# Reshaping a minibinder for a CSD domain-containing protein

Our target is a CSD domain-containing protein.

Here is its sequence: MNGTITTWFKDKGFGFIKDENGDNRYFHVIKVANPELIKKDAAVTFEPTTNNKGLSAYAVKVIPESKYIYIAGERLKLTSIKSYLVYSEEVPADTRIDKENAVLSVGVLMSSIRPKSAAKPGEMRSLRKLAITTFQGTTLIFSEDEIDIEATVKLLK

And here is the minibinder we start from: PKYSPEERAELEAEVRDFMALLFRYKDEMSDEEMERWLDENPDMVDRRFRIMFALDELEAAEAQ

The predicted pose of the binder on its target:
Amino acid sequence: MNGTITTWFKDKGFGFIKDENGDNRYFHVIKVANPELIKKDAAVTFEPTTNNKGLSAYAVKVIPESKYIYIAGERLKLTSIKSYLVYSEEVPADTRIDKENAVLSVGVLMSSIRPKSAAKPGEMRSLRKLAITTFQGTTLIFSEDEIDIEATVKLLK
Amino acid sequence: PKYSPEERAELEAEVRDFMALLFRYKDEMSDEEMERWLDENPDMVDRRFRIMFALDELEAAEAQ
Repeated sequence: MNGTITTWFKDKGFGFIKDENGDNRYFHVIKVANPELIKKDAAVTFEPTTNNKGLSAYAVKVIPESKYIYIAGERLKLTSIKSYLVYSEEVPADTRIDKENAVLSVGVLMSSIRPKSAAKPGEMRSLRKLAITTFQGTTLIFSEDEIDIEATVKLLK
Repeated sequence: PKYSPEERAELEAEVRDFMALLFRYKDEMSDEEMERWLDENPDMVDRRFRIMFALDELEAAEAQ
């Protein structure tokens, strides 16, 4: 079961977890696998128990503080990111028509399609891209047509 | 066993009542107010937790 620590009385060694159902559950630090990570608002996993003592939790594991970002509908854990690079490529200017196709491929409404500024055949334009490399070795590449690169880089710093 | 059946039933009731009080105060108080109450009642709080852990150990041993 998942939950969030709502109360941590460090000097007393106990607190409360708000579970997925919105109920308060008692926990004690001796039931926590990684007690050094306990803090208010931390996400946890735990095994729920209900007995004559009320709602409690055992086998509690604090999920290390991880912030997520969303990039083109993908959720990435900030701690999984090894490096990022902003760079530019020369691409055919008619790839702005591919922005219409990219929008369609992610299910965005047709009203975001640009009217009739067709590029000339063979014309090139500069396109900024963001490459994100993970510690697992995955590289994800996004163009400025797909995402707001500046806003995304602010989240990565 | 460490406790007679009557002693154990009394200790279980004491812990049940203590846990009900903790949940009530969690609902009724701020965390700061609840922590102050815990600090003002250290011997009672320590006793209740010691009993609770002793009963937990007995229950774990009985489940084996």

Every structure and every effect on binding that follows is a computed prediction, not a measurement.

## Candidate 1

We begin with two substitutions in the binder's second helix, Glu35 to Gln and Pro42 to Ser. The predicted effect is positive.

Glu35 rests against the target's Phe9, but its negative charge sits near the target's Asp11. Neutral glutamine keeps the packing and hydrogen-bonds to that aspartate. Ser42 hydrogen-bonds to target Lys12, where proline made no lasting contact, and probably suits the helix better. That lysine also trades its salt bridge with binder Asp39 for one with Asp46, and meets binder Val45. We cannot divide the credit, and both substitutions enter our best design so far, the incumbent.

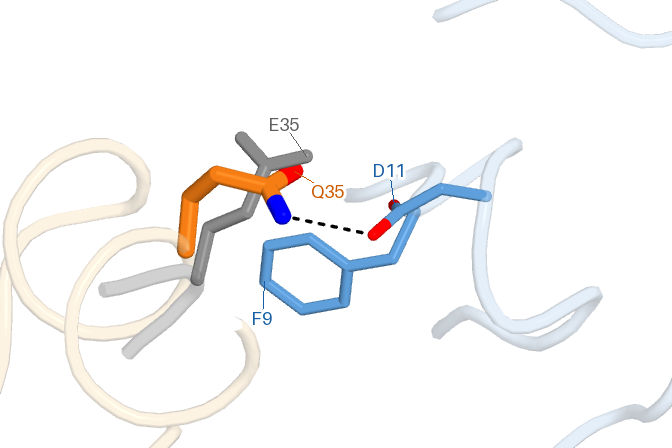
Glu35 to Gln, with the old side chain in gray, the new one in orange, and target Phe9 and Asp11 in blue. Throughout, dashed lines are the polar contacts of just the one model drawn; the description keeps to bonds found in a majority of the models.

## Candidate 2

Next come Met34 to Lys and Asp56 to Ser. Here the predicted effect is strongly negative, and the incumbent stays.

Met34 lies against the target's Phe9 and Phe14, while Asp56 pairs with its Lys53. The candidate cannot be placed reliably on the target, so we can only infer the cause: a charge pushed against aromatic rings, a missing salt bridge, or both.

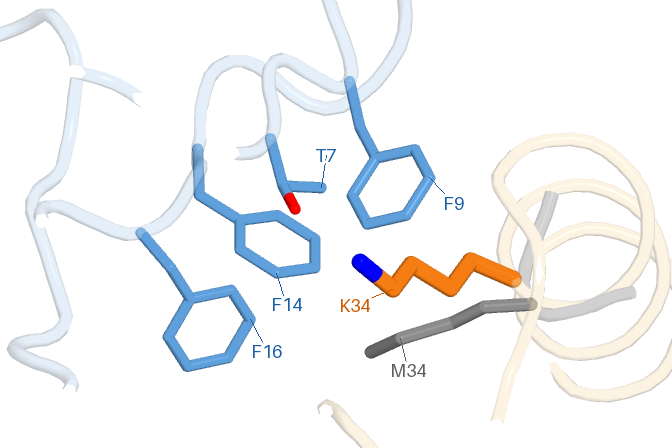
Met34 to Lys, overlaid on the earlier design's pose, near target Thr7, Phe9, Phe14 and Phe16.

## Candidate 3

Now take Asp31 to Asn with Asp56 to Glu. This pair has a positive predicted effect.

Asn31 gives up aspartate's salt bridge to target Lys40, but keeps the hydrogen bond and packing with target Thr7 and adds a hydrogen bond to the backbone of neighbouring Thr6. Further along the second helix, Glu56 pairs with target Lys31 as well as Lys53, plausibly because it reaches one carbon further. Either gain could be responsible, and we carry both substitutions into the new incumbent.

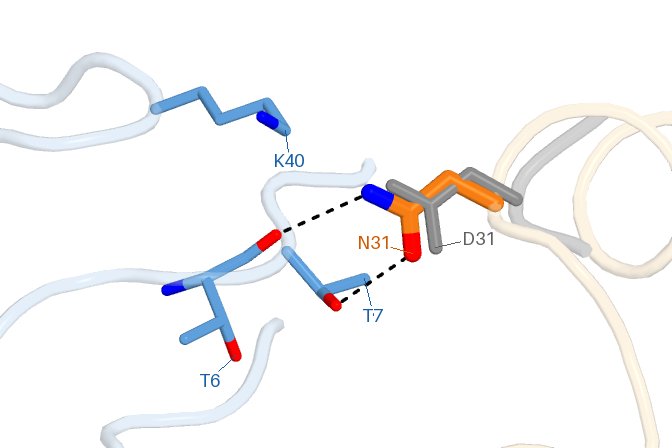
Asp31 to Asn beside target Thr6, Thr7 and Lys40.

## Candidate 4

What about Met34 to Tyr and Ser42 to Val? The predicted effect is negative, by a wide margin.

No trustworthy binding arrangement emerges. A rigid tyrosine may not fit where flexible methionine settles against target Phe9 and Phe14. Valine, meanwhile, lacks the hydroxyl that serine offers to target Lys12.

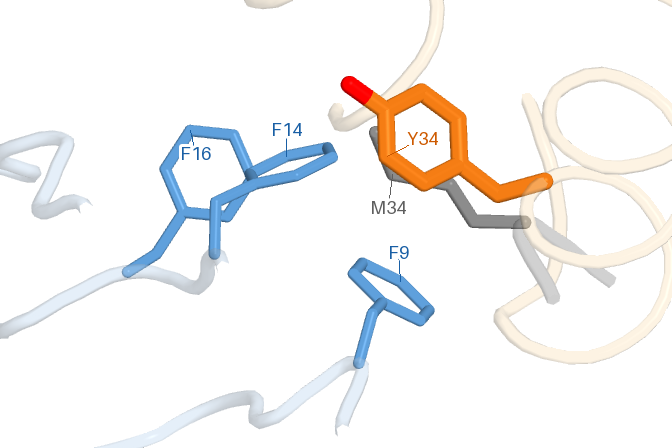
Met34 to Tyr with target Phe9, Phe14 and Phe16.

## Candidate 5

This candidate combines Leu22 to Glu, in the first helix, with Glu56 to Asp. We get a large negative predicted effect.

The binder's position becomes uncertain. Leu22 had covered target Phe14, and Glu56 had reached target Lys31 and Lys53. Remember that earlier designs docked with Asp56, so suspicion falls mainly on Glu22, which would put a carboxylate against a hydrophobic ring.

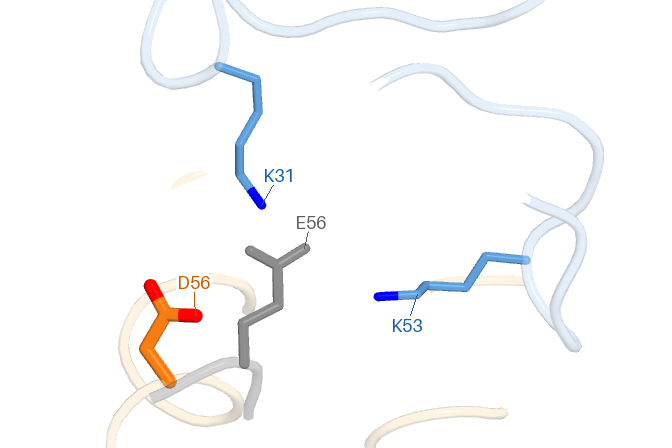
Glu56 to Asp, superimposed on the earlier design's pose, with target Lys31 and Lys53.

## Candidate 6

Two neighbours change together, Leu22 to Phe and Phe23 to Trp. Their predicted effect is sharply negative.

In the incumbent, Leu22 touches target Phe14, and Phe23 nestles among target Phe16, Tyr26 and Leu55. The candidate gives no dependable complex to inspect. Both replacements are hydrophobic but larger, so crowding is a reasonable guess.

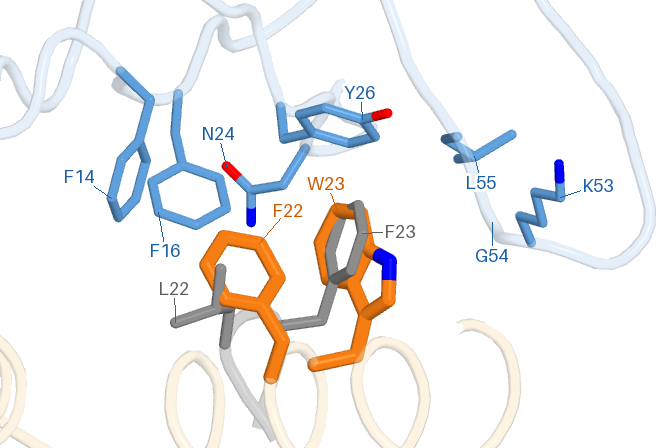
Leu22 to Phe and Phe23 to Trp amid target residues including Phe14, Phe16, Tyr26 and Leu55.

## Candidate 7

Consider Leu22 to Ile alongside Asn31 to Leu. The predicted effect comes out negative.

Isoleucine keeps target Phe14 and adds Phe16. Leu31, however, has no polar group for the hydrogen bonds to target Thr6 and Thr7, and leans on Phe9 instead. Nearby, binder Lys26 and Asp27 lose their hydrogen bonds to target Thr7 and Asn24, respectively. The extra packing apparently does not repay the loss of this polar network.

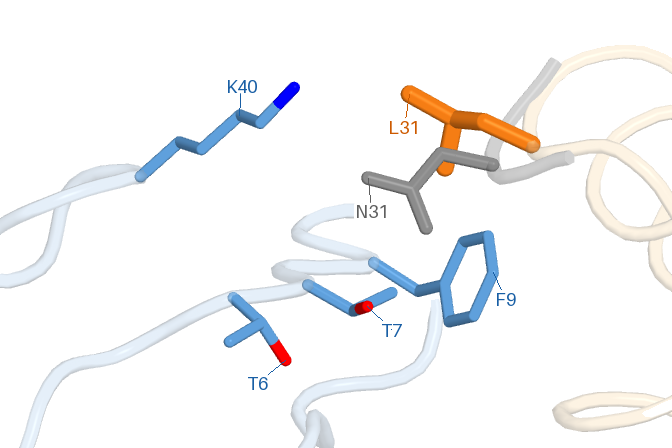
Asn31 to Leu near target Thr6, Thr7, Phe9 and Lys40.

## Candidate 8

With Met34 to Gln and Gln35 to Pro, the predicted effect is heavily negative.

Both original residues touch target Phe9, and without them the binder finds no convincing placement. Glutamine at 34 would bring a polar amide onto the aromatic patch. Proline at 35 cannot keep the hydrogen bond to target Asp11 and may distort the helix.

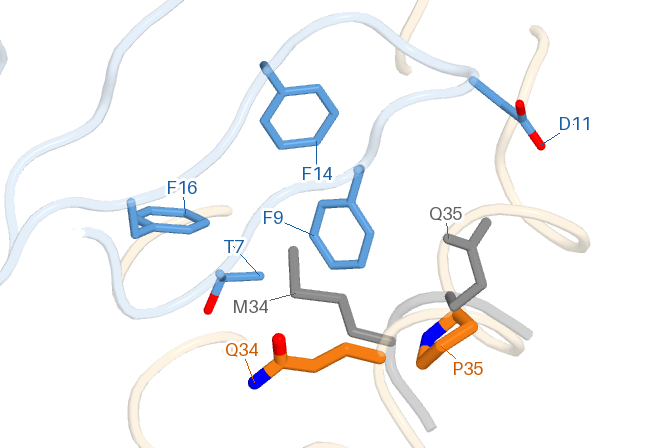
Met34 to Gln and Gln35 to Pro with target Thr7, Phe9, Asp11, Phe14 and Phe16.

## Candidate 9

Now each helix takes one substitution, Lys26 to Phe and Phe49 to Ile. The predicted effect is negative, and large.

Phe26 still lies against target Phe16 and Asn24, but can only touch Thr7, where lysine made a hydrogen bond. Phe49 had spanned target Phe14, Tyr26 and His28; the smaller isoleucine reaches only Phe14. Binder Asp27 and Asn31 also lose hydrogen bonds, so the damage may come from both sites.

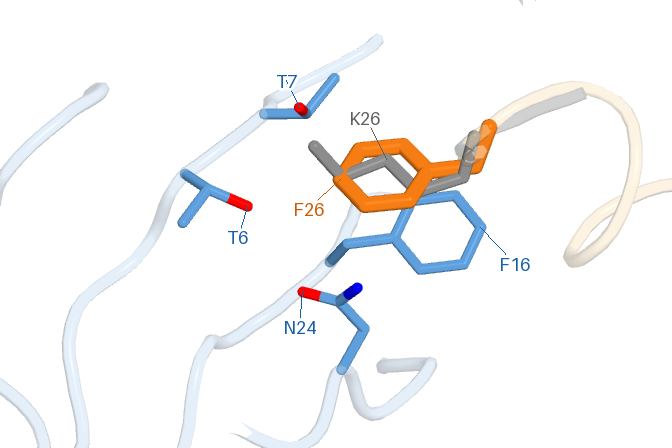
Lys26 to Phe beside target Thr6, Thr7, Phe16 and Asn24.

## Candidate 10

Our next pair is Gln35 to Met and Ser42 to Lys. It has a strongly negative predicted effect.

Methionine preserves the contact with target Phe9 but cannot replace the hydrogen bond to Asp11. Lys42 only grazes target Lys12, serine's former partner, which leaves binder Val45 and Asp46 and returns to Asp39. Repulsion between the lysines could explain this, and much of what the first candidate gained is undone.

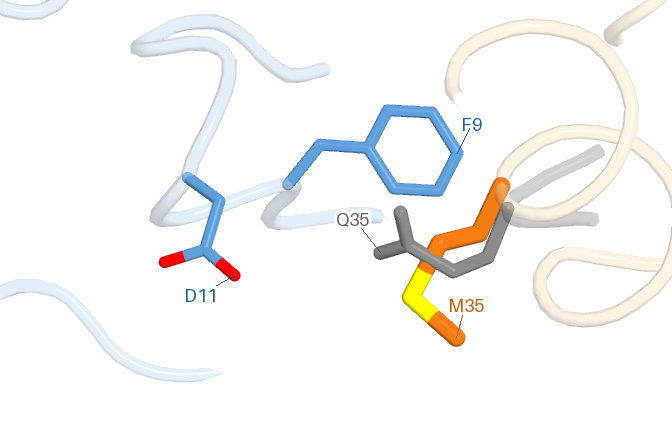
Gln35 to Met next to target Phe9 and Asp11.

## Candidate 11

Here we have Asn31 to Ala and Asp46 to Met. The effect is predicted to be deeply negative.

There is no reliable pose, so think about what is removed. Alanine cannot reproduce asparagine's hydrogen bonds to target Thr6 and Thr7, and methionine cannot form aspartate's salt bridge with target Lys12. Losing both polar anchors may be too much.

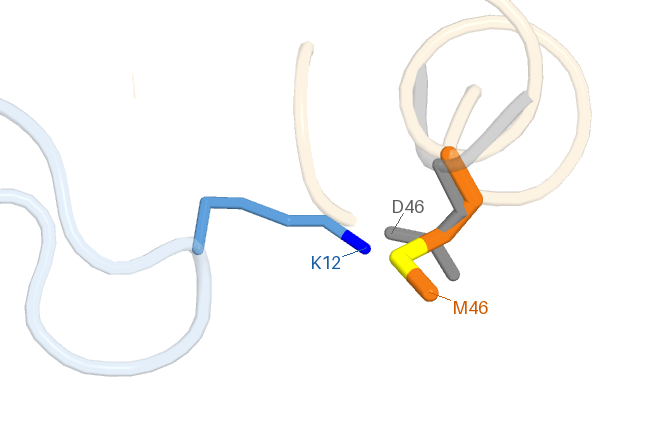
Asp46 to Met, placed on the earlier design's pose, with target Lys12.

## Candidate 12

Turn to Met19 to Glu and Gln35 to Asn, where the predicted effect is very negative.

The binding mode is left unresolved. Met19 normally lies along target Tyr26 and Lys53. Glutamate might look attractive beside a lysine, but it is probably poor cover for the tyrosine ring. The shorter Asn35 may also struggle to reach target Phe9 and Asp11.

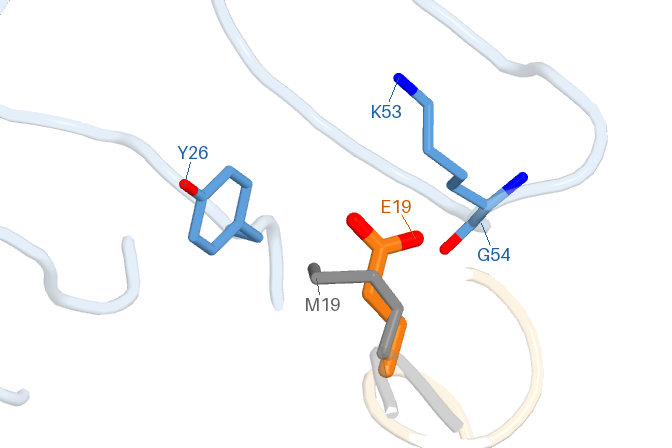
Met19 to Glu, overlaid on the earlier design's pose, near target Tyr26, Lys53 and Gly54.

## Candidate 13

The substitutions this time are Leu38 to Met and Phe49 to Tyr. Together they give a large negative predicted effect.

Met38 keeps leucine's target partners, Phe9, Lys12 and Phe14. Tyr49 gains hydrogen bonds to target His28 and the Gly13 backbone, but leaves Tyr26, while binder Met34 slips off target Phe14. Notice that added hydrogen bonds guarantee nothing; the lost aromatic packing may matter more.

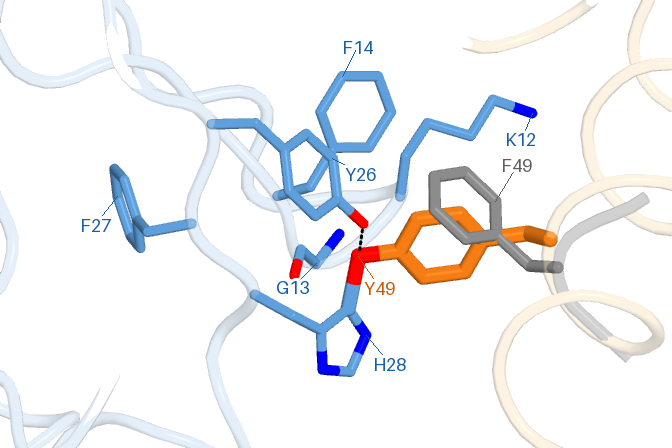
Phe49 to Tyr among target residues including Gly13, Phe14, Tyr26 and His28.

## Candidate 14

For Lys26 to Glu with Glu56 to Tyr, we see a sharply negative predicted effect.

Glu26 hydrogen-bonds to target Thr7 and Asn24 and still touches Phe16, although binder Asp27 loses its own bond to that asparagine. Tyr56 forfeits the salt bridges to target Lys31 and Lys53, and merely brushes the latter. Binder Glu59 picks up Lys53, apparently without making up the difference.

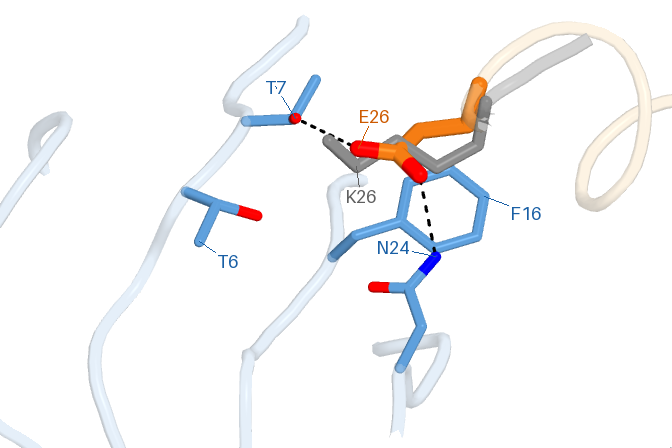
Lys26 to Glu with target Thr6, Thr7, Phe16 and Asn24.

## Candidate 15

How do Asp46 to Glu and Phe49 to Tyr fare? Their predicted effect is strongly negative.

Glu46 has the same charge as aspartate, yet loses hold of target Lys12, which shifts from binder Val45 toward Asp39. Tyr49 retains target Phe14, Tyr26 and His28, and adds a hydrogen bond to Tyr26. The lost salt bridge is the visible cost, but partly burying a hydroxyl could be another.

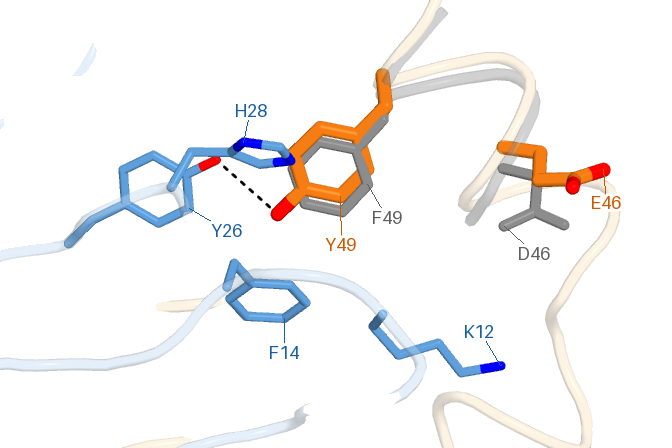
Asp46 to Glu and Phe49 to Tyr beside target Lys12, Phe14, Tyr26 and His28.

## Candidate 16

Now it is Asn31 to Thr and Ser42 to Asp. The predicted effect is negative.

Asp42 turns serine's hydrogen bond with target Lys12 into a salt bridge. But Thr31 drops the bonds to target Thr6 and Thr7 and rests on Phe9, and binder Lys26 and Asp27 lose hydrogen bonds too. We saw that pattern with Leu31, which suggests that Asn31 helps organize this corner.

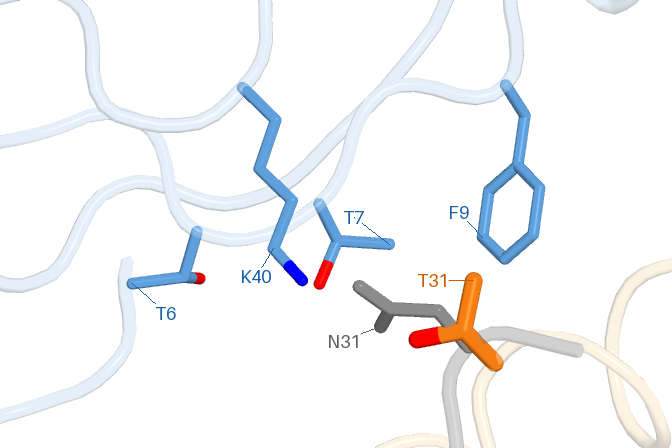
Asn31 to Thr near target Thr6, Thr7, Phe9 and Lys40.

## Candidate 17

Put Leu38 to Val together with Phe49 to Tyr, and the predicted effect is heavily negative.

The shorter valine keeps target Lys12 and Phe14 but misses Phe9, while Tyr49 preserves phenylalanine's packing partners. Elsewhere, binder Met34 leaves target Phe14, Gln35 loses its hydrogen bond to target Asp11, and Glu56 its bridge to target Lys53. Every candidate containing Tyr49 has fallen well behind, though none tests it alone.

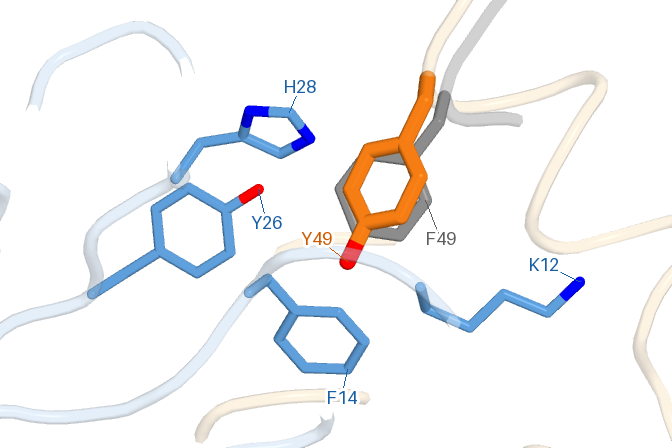
Phe49 to Tyr with target Lys12, Phe14, Tyr26 and His28.

## Candidate 18

In the first helix, we have Met19 to Leu and Leu22 to Met. These have a negative predicted effect.

Leu19 holds target Tyr26 but no longer reaches Lys53, which switches its salt bridge from binder Glu56 to Glu59. Met22 touches target Phe14, as leucine did. Methionine's length at 19 may help position the lysine, though we cannot separate the two substitutions.

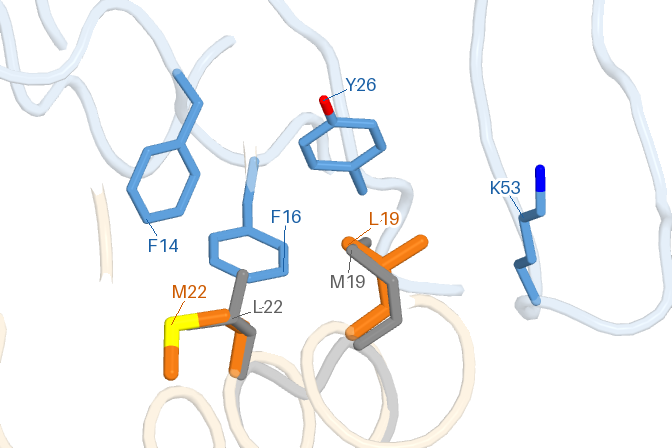
Met19 to Leu and Leu22 to Met beside target Phe14, Phe16, Tyr26 and Lys53.

## What the predictions favor

The best design overall is candidate 3, which carries Asp31 to Asn, Glu35 to Gln, Pro42 to Ser and Asp56 to Glu. Relative to the start, their combined predicted effect is strongly positive, and the interface is modelled with confidence.

Here is its sequence: PKYSPEERAELEAEVRDFMALLFRYKDEMSNEEMQRWLDENSDMVDRRFRIMFALEELEAAEAQ

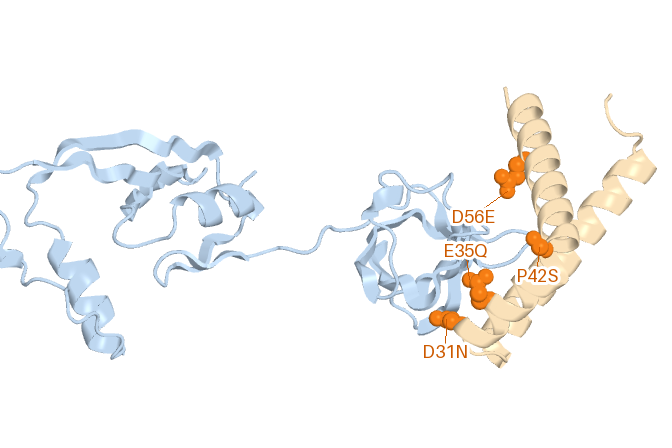
The whole final complex, with the target in pale blue, the binder in pale orange, and side chains that differ from the start as orange spheres.

So what does this target want? Because substitutions came in pairs, our reading of each position is an inference. At the centre, the predictions favor closely fitted hydrophobic side chains over the target's Phe9, Phe14, Phe16, Tyr26 and His28. The binder supplies Met19, Leu22, Phe23, Met34, Leu38 and Phe49, supported by Met52 and Phe53, which were never varied.

Around that core, they favor polar groups of suitable reach. Binder Lys26, Asp27 and Asn31 form a hydrogen-bond network with target Thr6, Thr7 and Asn24. A neutral amide at binder position 35 suits target Asp11. Binder Ser42 and Asp46 hold target Lys12, and binder Glu56 spans target Lys31 and Lys53.

The predictions argue against adding charge or polarity to the core, enlarging or shrinking its side chains, and trading the rim's hydrogen bonds and salt bridges for hydrophobic contact. They favor leaving the core's fit intact and tuning charge and length around its edge.